# Fitting a nanobody to a Sphaerobacter regulator

Our target was an XRE family transcriptional regulator from Sphaerobacter, possibly a single domain of it: MGERGESYREAVGATIRGLRLTRGWSLRDLSQASGISVPYLSEIERGRKDPSGAVLAQLAEALDLSLGALLCEIGRAIDASYTPDGAMSARQELRAALEGLPEEDVAEVARFARYLRWRREQDSG

Our starting binder was this nanobody: QVQLQESGGGLVQAGGSLRLSCAVSGITSNAHLAYWYRQAPGKQRELVAIILFSNMPFYADSAKGRFTISRDNTKNTVYLQMDNLKPEDTAVYYCNAYYKSENYWGQGTQVTVSS

Here is the predicted structure of the unmutated complex.
């Protein structure tokens, strides 16, 4: 859908802008470091252009990041902008909360989730 | 509509601490980049801290080791903890949110650090 493409482009743009600003860089500074023109960078940051993987790799290198690190930050930006009625935001928070937990603790969370699911089915029935 | 409201400023003696808050409405706090800026009298507004979507913080050199930016997604609030304050930190502090290609600014909160 075009709306999903717009959301993706906005997330990419916001991420590049944020990373540029953490270095205290103007668009000209990023242009000089990456070899990408100022007008094109401006369009990327505003979500008007969908940069290729090669362009993203150039940007990551200029920002002293692996491409994987850049893509992870973009992914978090995408997840942060997906908030249908708040329920998906809670799911995102749950995923983040589970990272780094020991398997025993994750299992406890899973047991509670199954209880809630069972309870909900009893109320429906 | 997106609105930002800073609070927590005031008068504090050098070496003291303040915690600034930025209440964000009209978006979830994790759906935007957040910044703290400051502007001293007669000076240009300068960046103090940034918090990325991953909650990774970045700081201006003047803030490193003394200031901490954070966010609480359950309260839609961004914080700036300021420790070991110096007279040079006296300024109006602004929060800024970058969301859907636009910047939104609060009205600012005054921080005054006396000798």
């Amino acid at each position: 859908m075009g709306e999903r493409g717009e959301s993706y482009r906005e997330a990419v743009g916001a991420t590049i802008r944020g990373l540029r600003l953490t270095r205290g860089w103007s668009l000209r500074d990023l242009s000089q470091a990456s070899g990408i023109s100022v007008p094109y960078l401006s369009e990327i940051e505003r979500g008007r252009k969908d940069p290729s993987g090669a362009v993203l790799a150039q940007l990551a290198e200029a920002l002293d990041l692996s491409l994987g690190a850049l893509l992870c930050e973009i992914g978090r930006a995408i997840d942060a902008s997906y908030t249908p009625d708040g329920a998906m935001s809670a799911r995102q928070e749950l995923r983040a909360a589970l990272e780094g937990l020991p398997e025993e603790d994750v299992a406890e969370v899973a047991r509670f989730a199954r209880y809630l699911r069972w309870r909900r089915e009893q109320d429906s029935g | 509509q997106v609105q930002l409201q800073e609070s927590g400023g005031g008068l504090v003696q050098a070496g003291g601490s303040l915690r600034l808050s930025c209440a964000v409405s009209g978006i979830t706090s994790n759906a935007h980049l957040a910044y703290w800026y400051r502007q001293a009298p007669g000076k240009q507004r300068e960046l103090v801290a940034i918090i990325l979507f991953s909650n990774m913080p970045f700081y201006a050199d003047s803030a490193k080791g003394r200031f901490t930016i954070s966010r609480d997604n359950t309260k839609n609030t961004v914080y700036l903890q300021m420790d070991n304050l110096k007279p040079e930190d006296t300024a109006v502090y602004y929060c800024n949110a970058y969301y859907k290609s636009e910047n939104y600014w609060g009205q600012g909160t005054q921080v005054t650090v006396s000798s």

The site was almost entirely helical, taking in target residues from Glu10 to Thr22, Glu45 and Arg46, a stretch from Glu73 to Ser81, and Arg95 and Ala96, with Thr83 in a loop.

Every structure and binding effect here was computed, and none was measured. Numbering runs sequentially along each chain, rather than by an antibody scheme. Each candidate was compared with the parent, meaning the best design so far. The first parent could not be placed on the target with confidence.

## 1. Position 98

Changing tyrosine 98 to glutamate, in the nanobody's CDR3, yielded a looser predicted binder. An aromatic ring gave way to a negative charge, but neither design had a reliable pose, so contacts could not tell us why that hurt. We kept the parent.

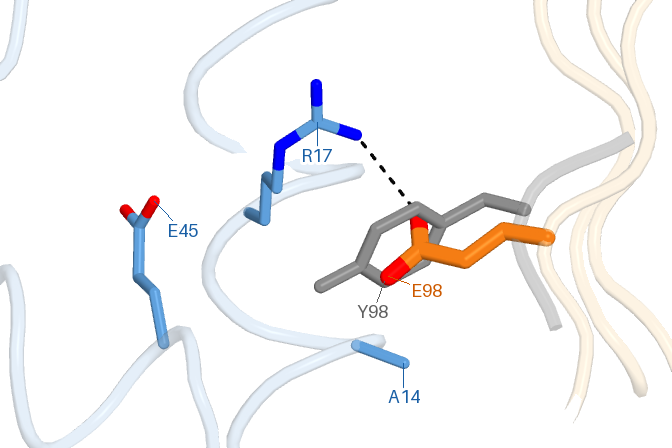
Tyrosine 98 to glutamate near target Ala14, Arg17 and Glu45, with the old side chain gray, the new one orange and target residues blue. Throughout, dashed lines are the polar contacts of just the one model drawn; the discussion ignores those that don't recur across predictions.

## 2. Position 101

For serine 101 to tryptophan, also in CDR3, the expected binding was weaker than the parent's. The large ring may have been hard to accommodate, though the placement remained too uncertain to say.

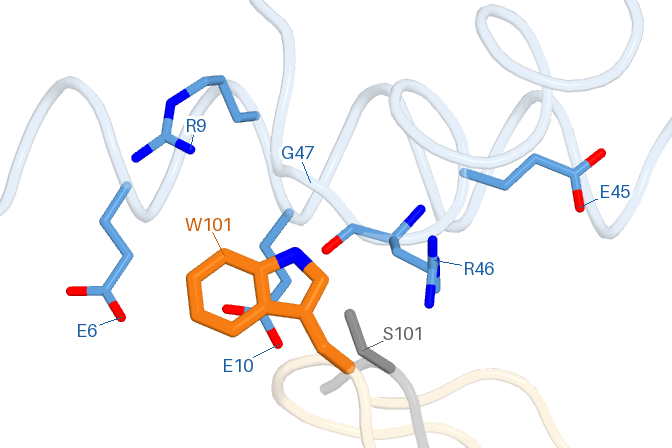
Serine 101 to tryptophan near target Glu10, Glu45, Arg46 and Gly47.

## 3. Positions 33 and 52

This candidate combined leucine 33 to phenylalanine in CDR1 with leucine 52 to glycine in CDR2, and it was the weaker predicted binder. One position gained bulk while the other lost its side chain. We could blame neither alone, and had no trustworthy contacts to consult.

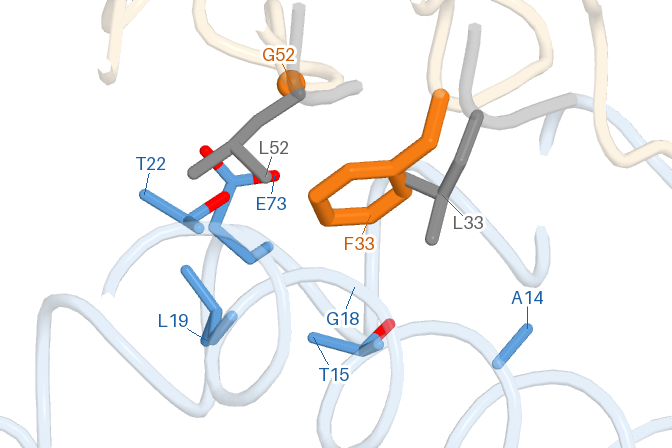
Leucine 33 to phenylalanine and leucine 52 to glycine near target Ala14, Gly18, Leu19 and Thr22.

## 4. Positions 53 and 98

With phenylalanine 53 to glutamine in CDR2 and tyrosine 98 to phenylalanine, computed binding was inferior to the parent's. The pair traded a ring for a polar amide and removed a hydroxyl. Again, no clear interface emerged to explain the result.

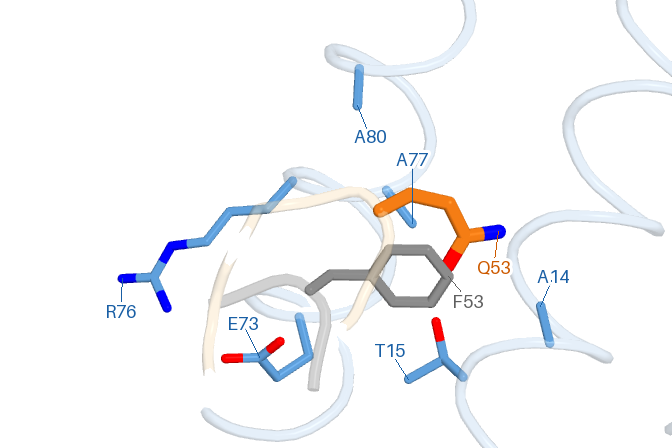
Phenylalanine 53 to glutamine near target Ala14, Glu73, Arg76 and Ala77.

## 5. Position 52

Given leucine 52 to phenylalanine, the nanobody was predicted to bind about as strongly as before. Here we did get a credible pose, with the new ring lying against target Gly18, Leu19, Thr22 and Glu73. Glycine leaves an open patch on a helix, which a flat ring can cover. Still, a tie did not displace the parent.

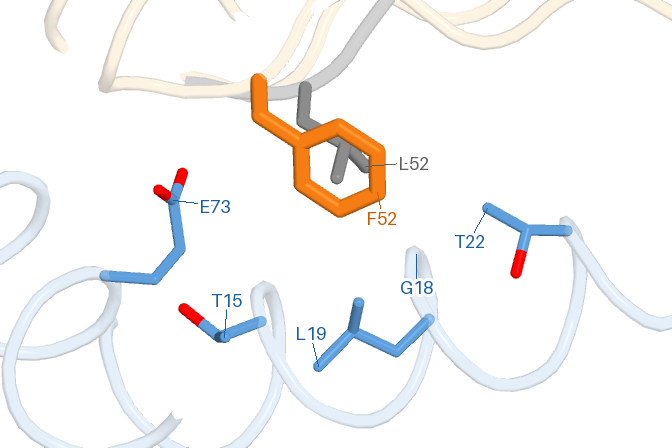
Leucine 52 to phenylalanine near target Gly18, Leu19, Thr22 and Glu73.

## 6. Position 52

Introducing leucine 52 to histidine decreased the predicted affinity. Unlike phenylalanine, this smaller, more polar ring gave no dependable pose, which hinted that the position preferred a hydrophobic surface.

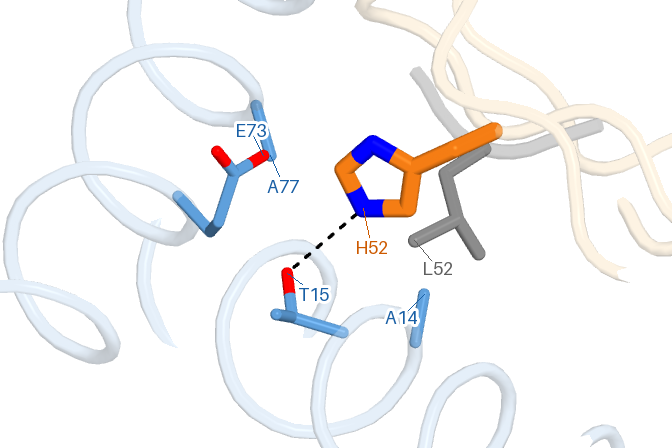
Leucine 52 to histidine near target Ala14, Thr15, Glu73 and Ala77, with the old binder laid onto the new pose.

## 7. Position 53

Changing phenylalanine 53 to tyrosine yielded a binder roughly equivalent to the parent in the prediction. The pose became well defined: Tyr53 rested against target Ala14, Arg76 and Ala77, and its backbone hydrogen-bonded to Glu73. Those contacts brought no clear advantage, so the substitution was left behind.

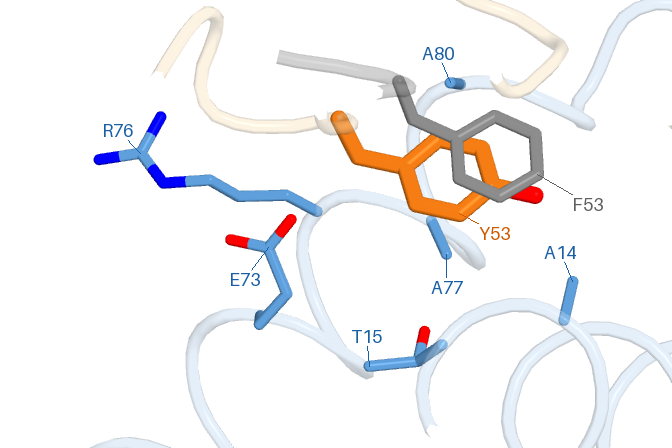
Phenylalanine 53 to tyrosine near target Ala14, Glu73, Arg76 and Ala77.

## 8. Position 33

For leucine 33 to alanine, we expected weaker binding than the parent's. Trimming leucine to a methyl group removed hydrophobic surface, a plausible cost, although neither model was secure enough to show a lost contact.

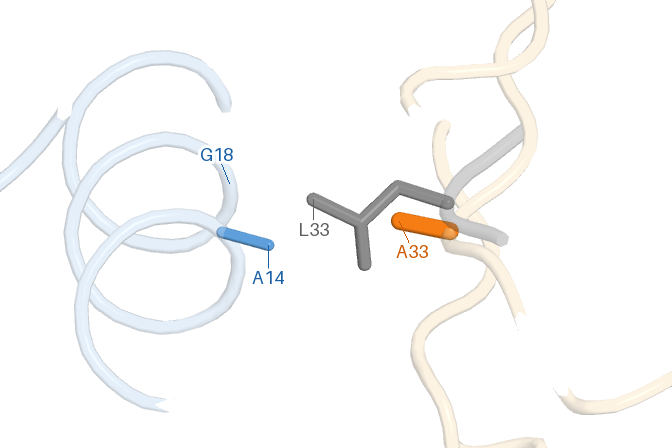
Leucine 33 to alanine near target Ala14 and Gly18.

## 9. Position 31

The alanine 31 to lysine candidate, altered in CDR1, was predicted to be the weaker binder. A long, positively charged side chain replaced a tiny one. With the pose unresolved, we could not tell whether size or charge mattered.

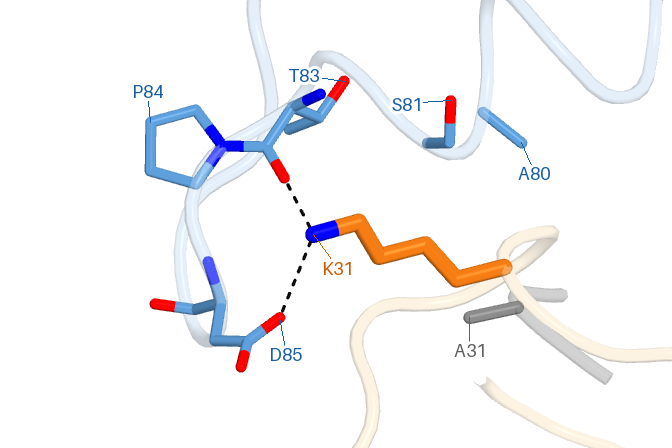
Alanine 31 to lysine near target Ala80, Ser81, Thr83 and Asp85.

## 10. Positions 53 and 98

When phenylalanine 53 to valine and tyrosine 98 to serine were set against the parent together, modelled binding was inferior. Losing two rings left less surface to bury, but that was only a possible explanation, since the nanobody still had no settled position.

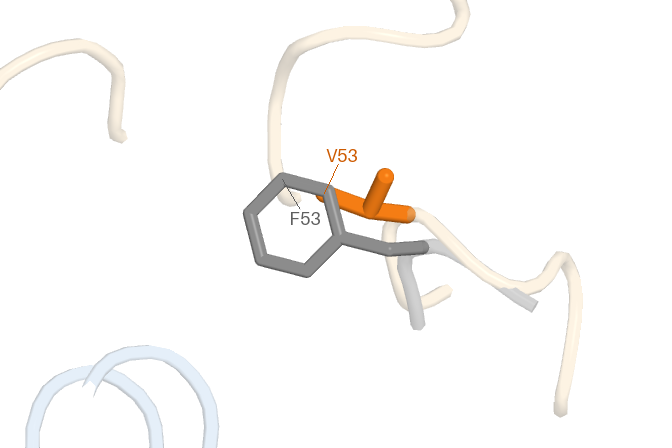
Phenylalanine 53 to valine, with the old binder laid onto the new pose and no target residue close enough to draw.

## 11. Positions 31 and 35

With alanine 31 to serine and tyrosine 35 to aspartate, both in CDR1, the nanobody was expected to bind about as strongly as the parent. Both designs had doubtful poses, so the tie said little about what either position needed. The parent stayed.

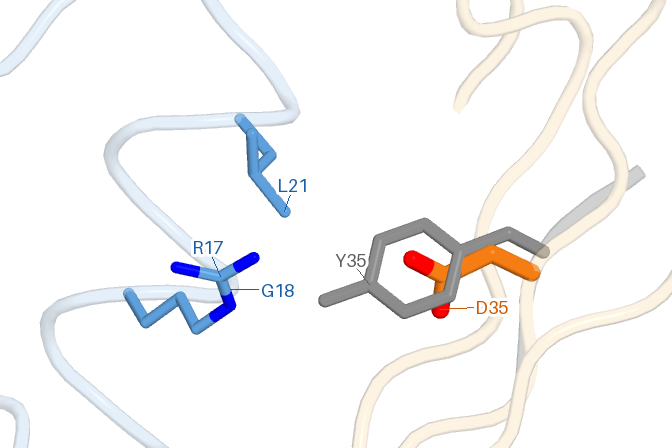
Tyrosine 35 to aspartate near target Arg17, Gly18 and Leu21.

## 12. Positions 35 and 98

Introducing tyrosine 35 to aspartate alongside tyrosine 98 to arginine lowered the predicted affinity. The aspartate had just appeared in a tie, which cast suspicion on the arginine. But that candidate had also carried Ser31, and no reliable contacts settled the matter.

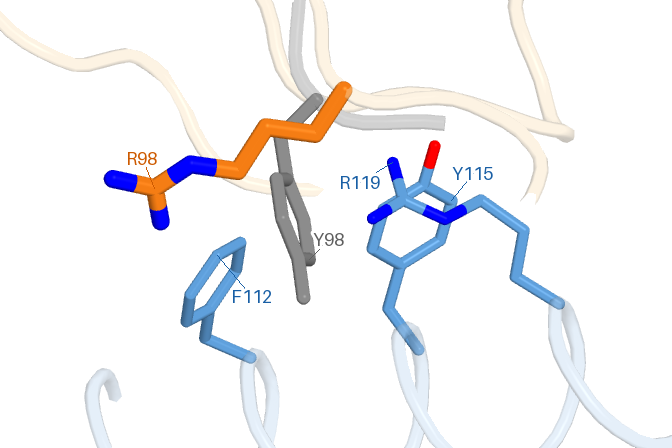
Tyrosine 98 to arginine near target Phe112, Tyr115 and Arg119, with the old binder laid onto the new pose.

## 13. Positions 53 and 98

Changing phenylalanine 53 to isoleucine and tyrosine 98 to tryptophan yielded a tighter predicted binder. Now we had a well-defined interface. Ile53 nestled against target Ala14 and Ala77, while Trp98 lay against Ala14, Arg17 and Arg46.

A compact hydrophobic side chain suits a pair of alanines, and tryptophan offers a broad face for arginines to lean on. Either substitution, or both, could have driven the gain. This candidate became the parent.

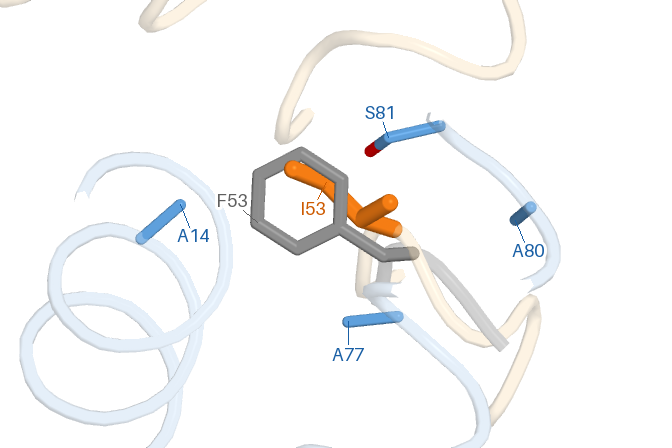
Phenylalanine 53 to isoleucine near target Ala14, Ala77, Ala80 and Ser81, with the old binder laid onto the new pose.

## 14. Position 54

For serine 54 to tyrosine, in CDR2, expected binding was far weaker than the new parent's. Ser54 had hydrogen-bonded to target Glu73, touched Arg76, and used its backbone to bond to Arg95. With tyrosine, the pose was no longer dependable. Probably the large ring could not fit where a small hydroxyl had served.

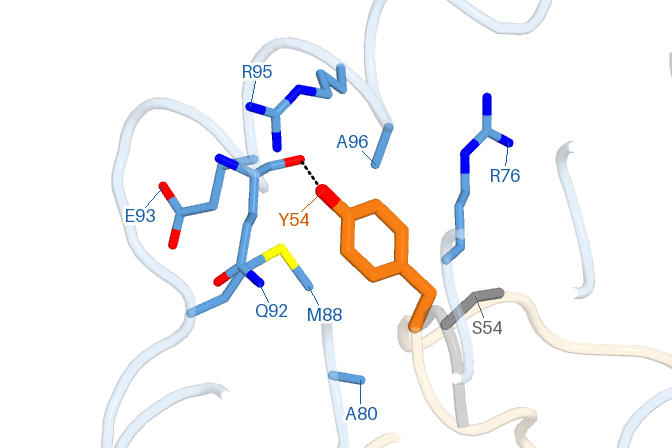
Serine 54 to tyrosine near target Arg76, Ala80, Gln92 and Arg95.

## 15. Positions 53 and 57

This candidate paired isoleucine 53 to tryptophan with proline 57 to histidine, both in CDR2, and was the weaker predicted binder. In the parent, Ile53 had met target Ala14 and Ala77, and Pro57 had met Ala96 and Glu99. The candidate could not be placed reliably. Crowding at 53 or losing proline's rigidity might have been responsible, and we kept neither substitution.

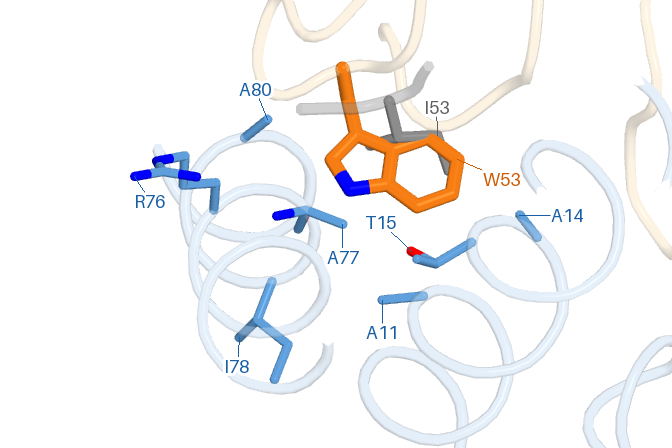
Isoleucine 53 to tryptophan near target Ala14, Thr15, Ala77 and Ala80, with the variant laid onto the earlier design's pose.

## 16. Positions 54 and 101

With serine 54 to threonine and serine 101 to threonine, computed binding was far inferior to the parent's. Ser54 had linked target Glu73 and Arg95, while Ser101 had touched Arg46 and hydrogen-bonded to its backbone. Both hydroxyls remained, yet the pose became uncertain. Perhaps an extra methyl crowded one position or both.

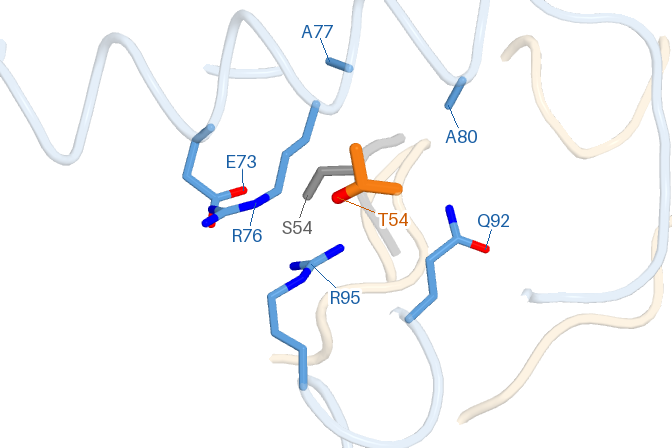
Serine 54 to threonine near target Glu73, Arg76, Ala77 and Arg95, with the variant laid onto the earlier design's pose.

## 17. Position 52

Given leucine 52 to phenylalanine, this parent was predicted to bind far more strongly. Leucine had reached only target Gly18, whereas the ring covered Gly18, Leu19 and Thr22. That broader packing apparently outweighed a lost contact between the binder's Met56 and target Arg95.

Remember that the same substitution had only tied in candidate 5. Its value depended on the background, perhaps because Ile53 and Trp98 now helped hold the nanobody in place. We carried it forward.

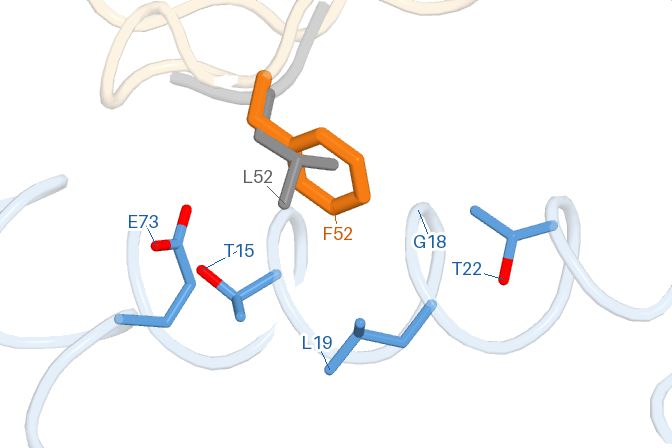
Leucine 52 to phenylalanine near target Thr15, Gly18, Leu19 and Thr22.

## 18. Position 101

Introducing serine 101 to glycine increased the predicted affinity. The serine's hydrogen bond to the backbone of target Arg46 disappeared, and glycine only grazed that residue. But the binder's Trp98 gained a hydrogen bond to the backbone of target Glu45. Removing the side chain may have let CDR3 settle more comfortably, consistent with tryptophan's poor showing here earlier. This became the parent.

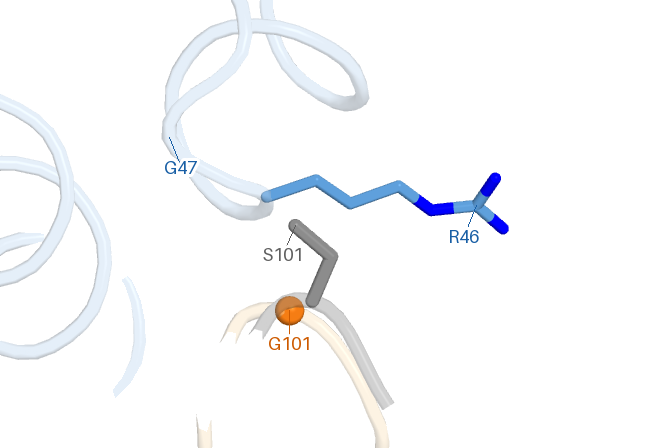
Serine 101 to glycine near target Arg46 and Gly47.

## 19. Positions 35 and 103

Changing tyrosine 35 to tryptophan and, in CDR3, asparagine 103 to glutamine yielded a binder predicted to be about equivalent to the parent. Trp35 kept the tyrosine's contact with target Leu21 but lost its hydrogen bond to Arg17. Meanwhile, Gln103 bonded to Arg17, which the shorter asparagine had only brushed. The effects may have cancelled, and the parent stayed.

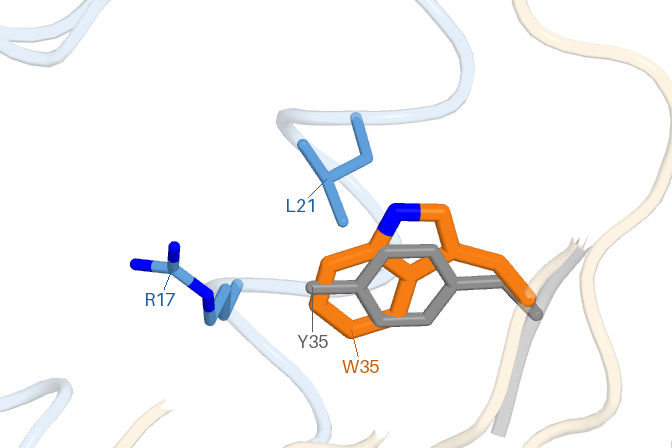
Tyrosine 35 to tryptophan near target Arg17 and Leu21.

## What the target favored

The best design was candidate 18, carrying Phe52, Ile53, Trp98 and Gly101. It had a confidently modelled interface and far stronger predicted binding than the start.

Its sequence was: QVQLQESGGGLVQAGGSLRLSCAVSGITSNAHLAYWYRQAPGKQRELVAIIFISNMPFYADSAKGRFTISRDNTKNTVYLQMDNLKPEDTAVYYCNAWYKGENYWGQGTQVTVSS

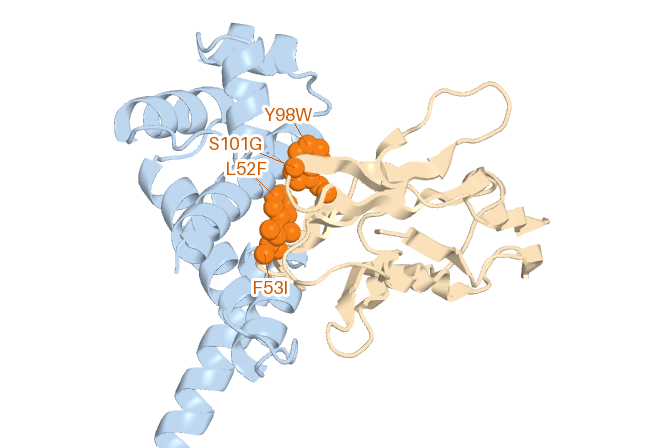
The final complex, with the target pale blue, the binder pale orange and side chains that differ from the start as orange spheres.

So what did this target want? The predictions favored hydrophobic cover for the helix running from Ala14 to Thr22: a phenylalanine ring at binder position 52 over Gly18, Leu19 and Thr22, with Leu33, Ile50 and Phe58 packing alongside. They also favored, as a pair, compact Ile53 against the target's Ala14 and Ala77, and broad Trp98 against its Arg17, Glu45 and Arg46.

Around that packing, the predictions favored a small serine at binder position 54, bonding to target Glu73 and Arg95, and glycine at 101. Target Arg17 had a hydrogen-bond partner in the binder's Tyr35, though Gln103 could apparently take over that role.

They argued against bulky rings at binder positions 54 and 101 and, less firmly because the poses were uncertain, against histidine at 52, alanine at 33, lysine at 31 and glutamate at 98.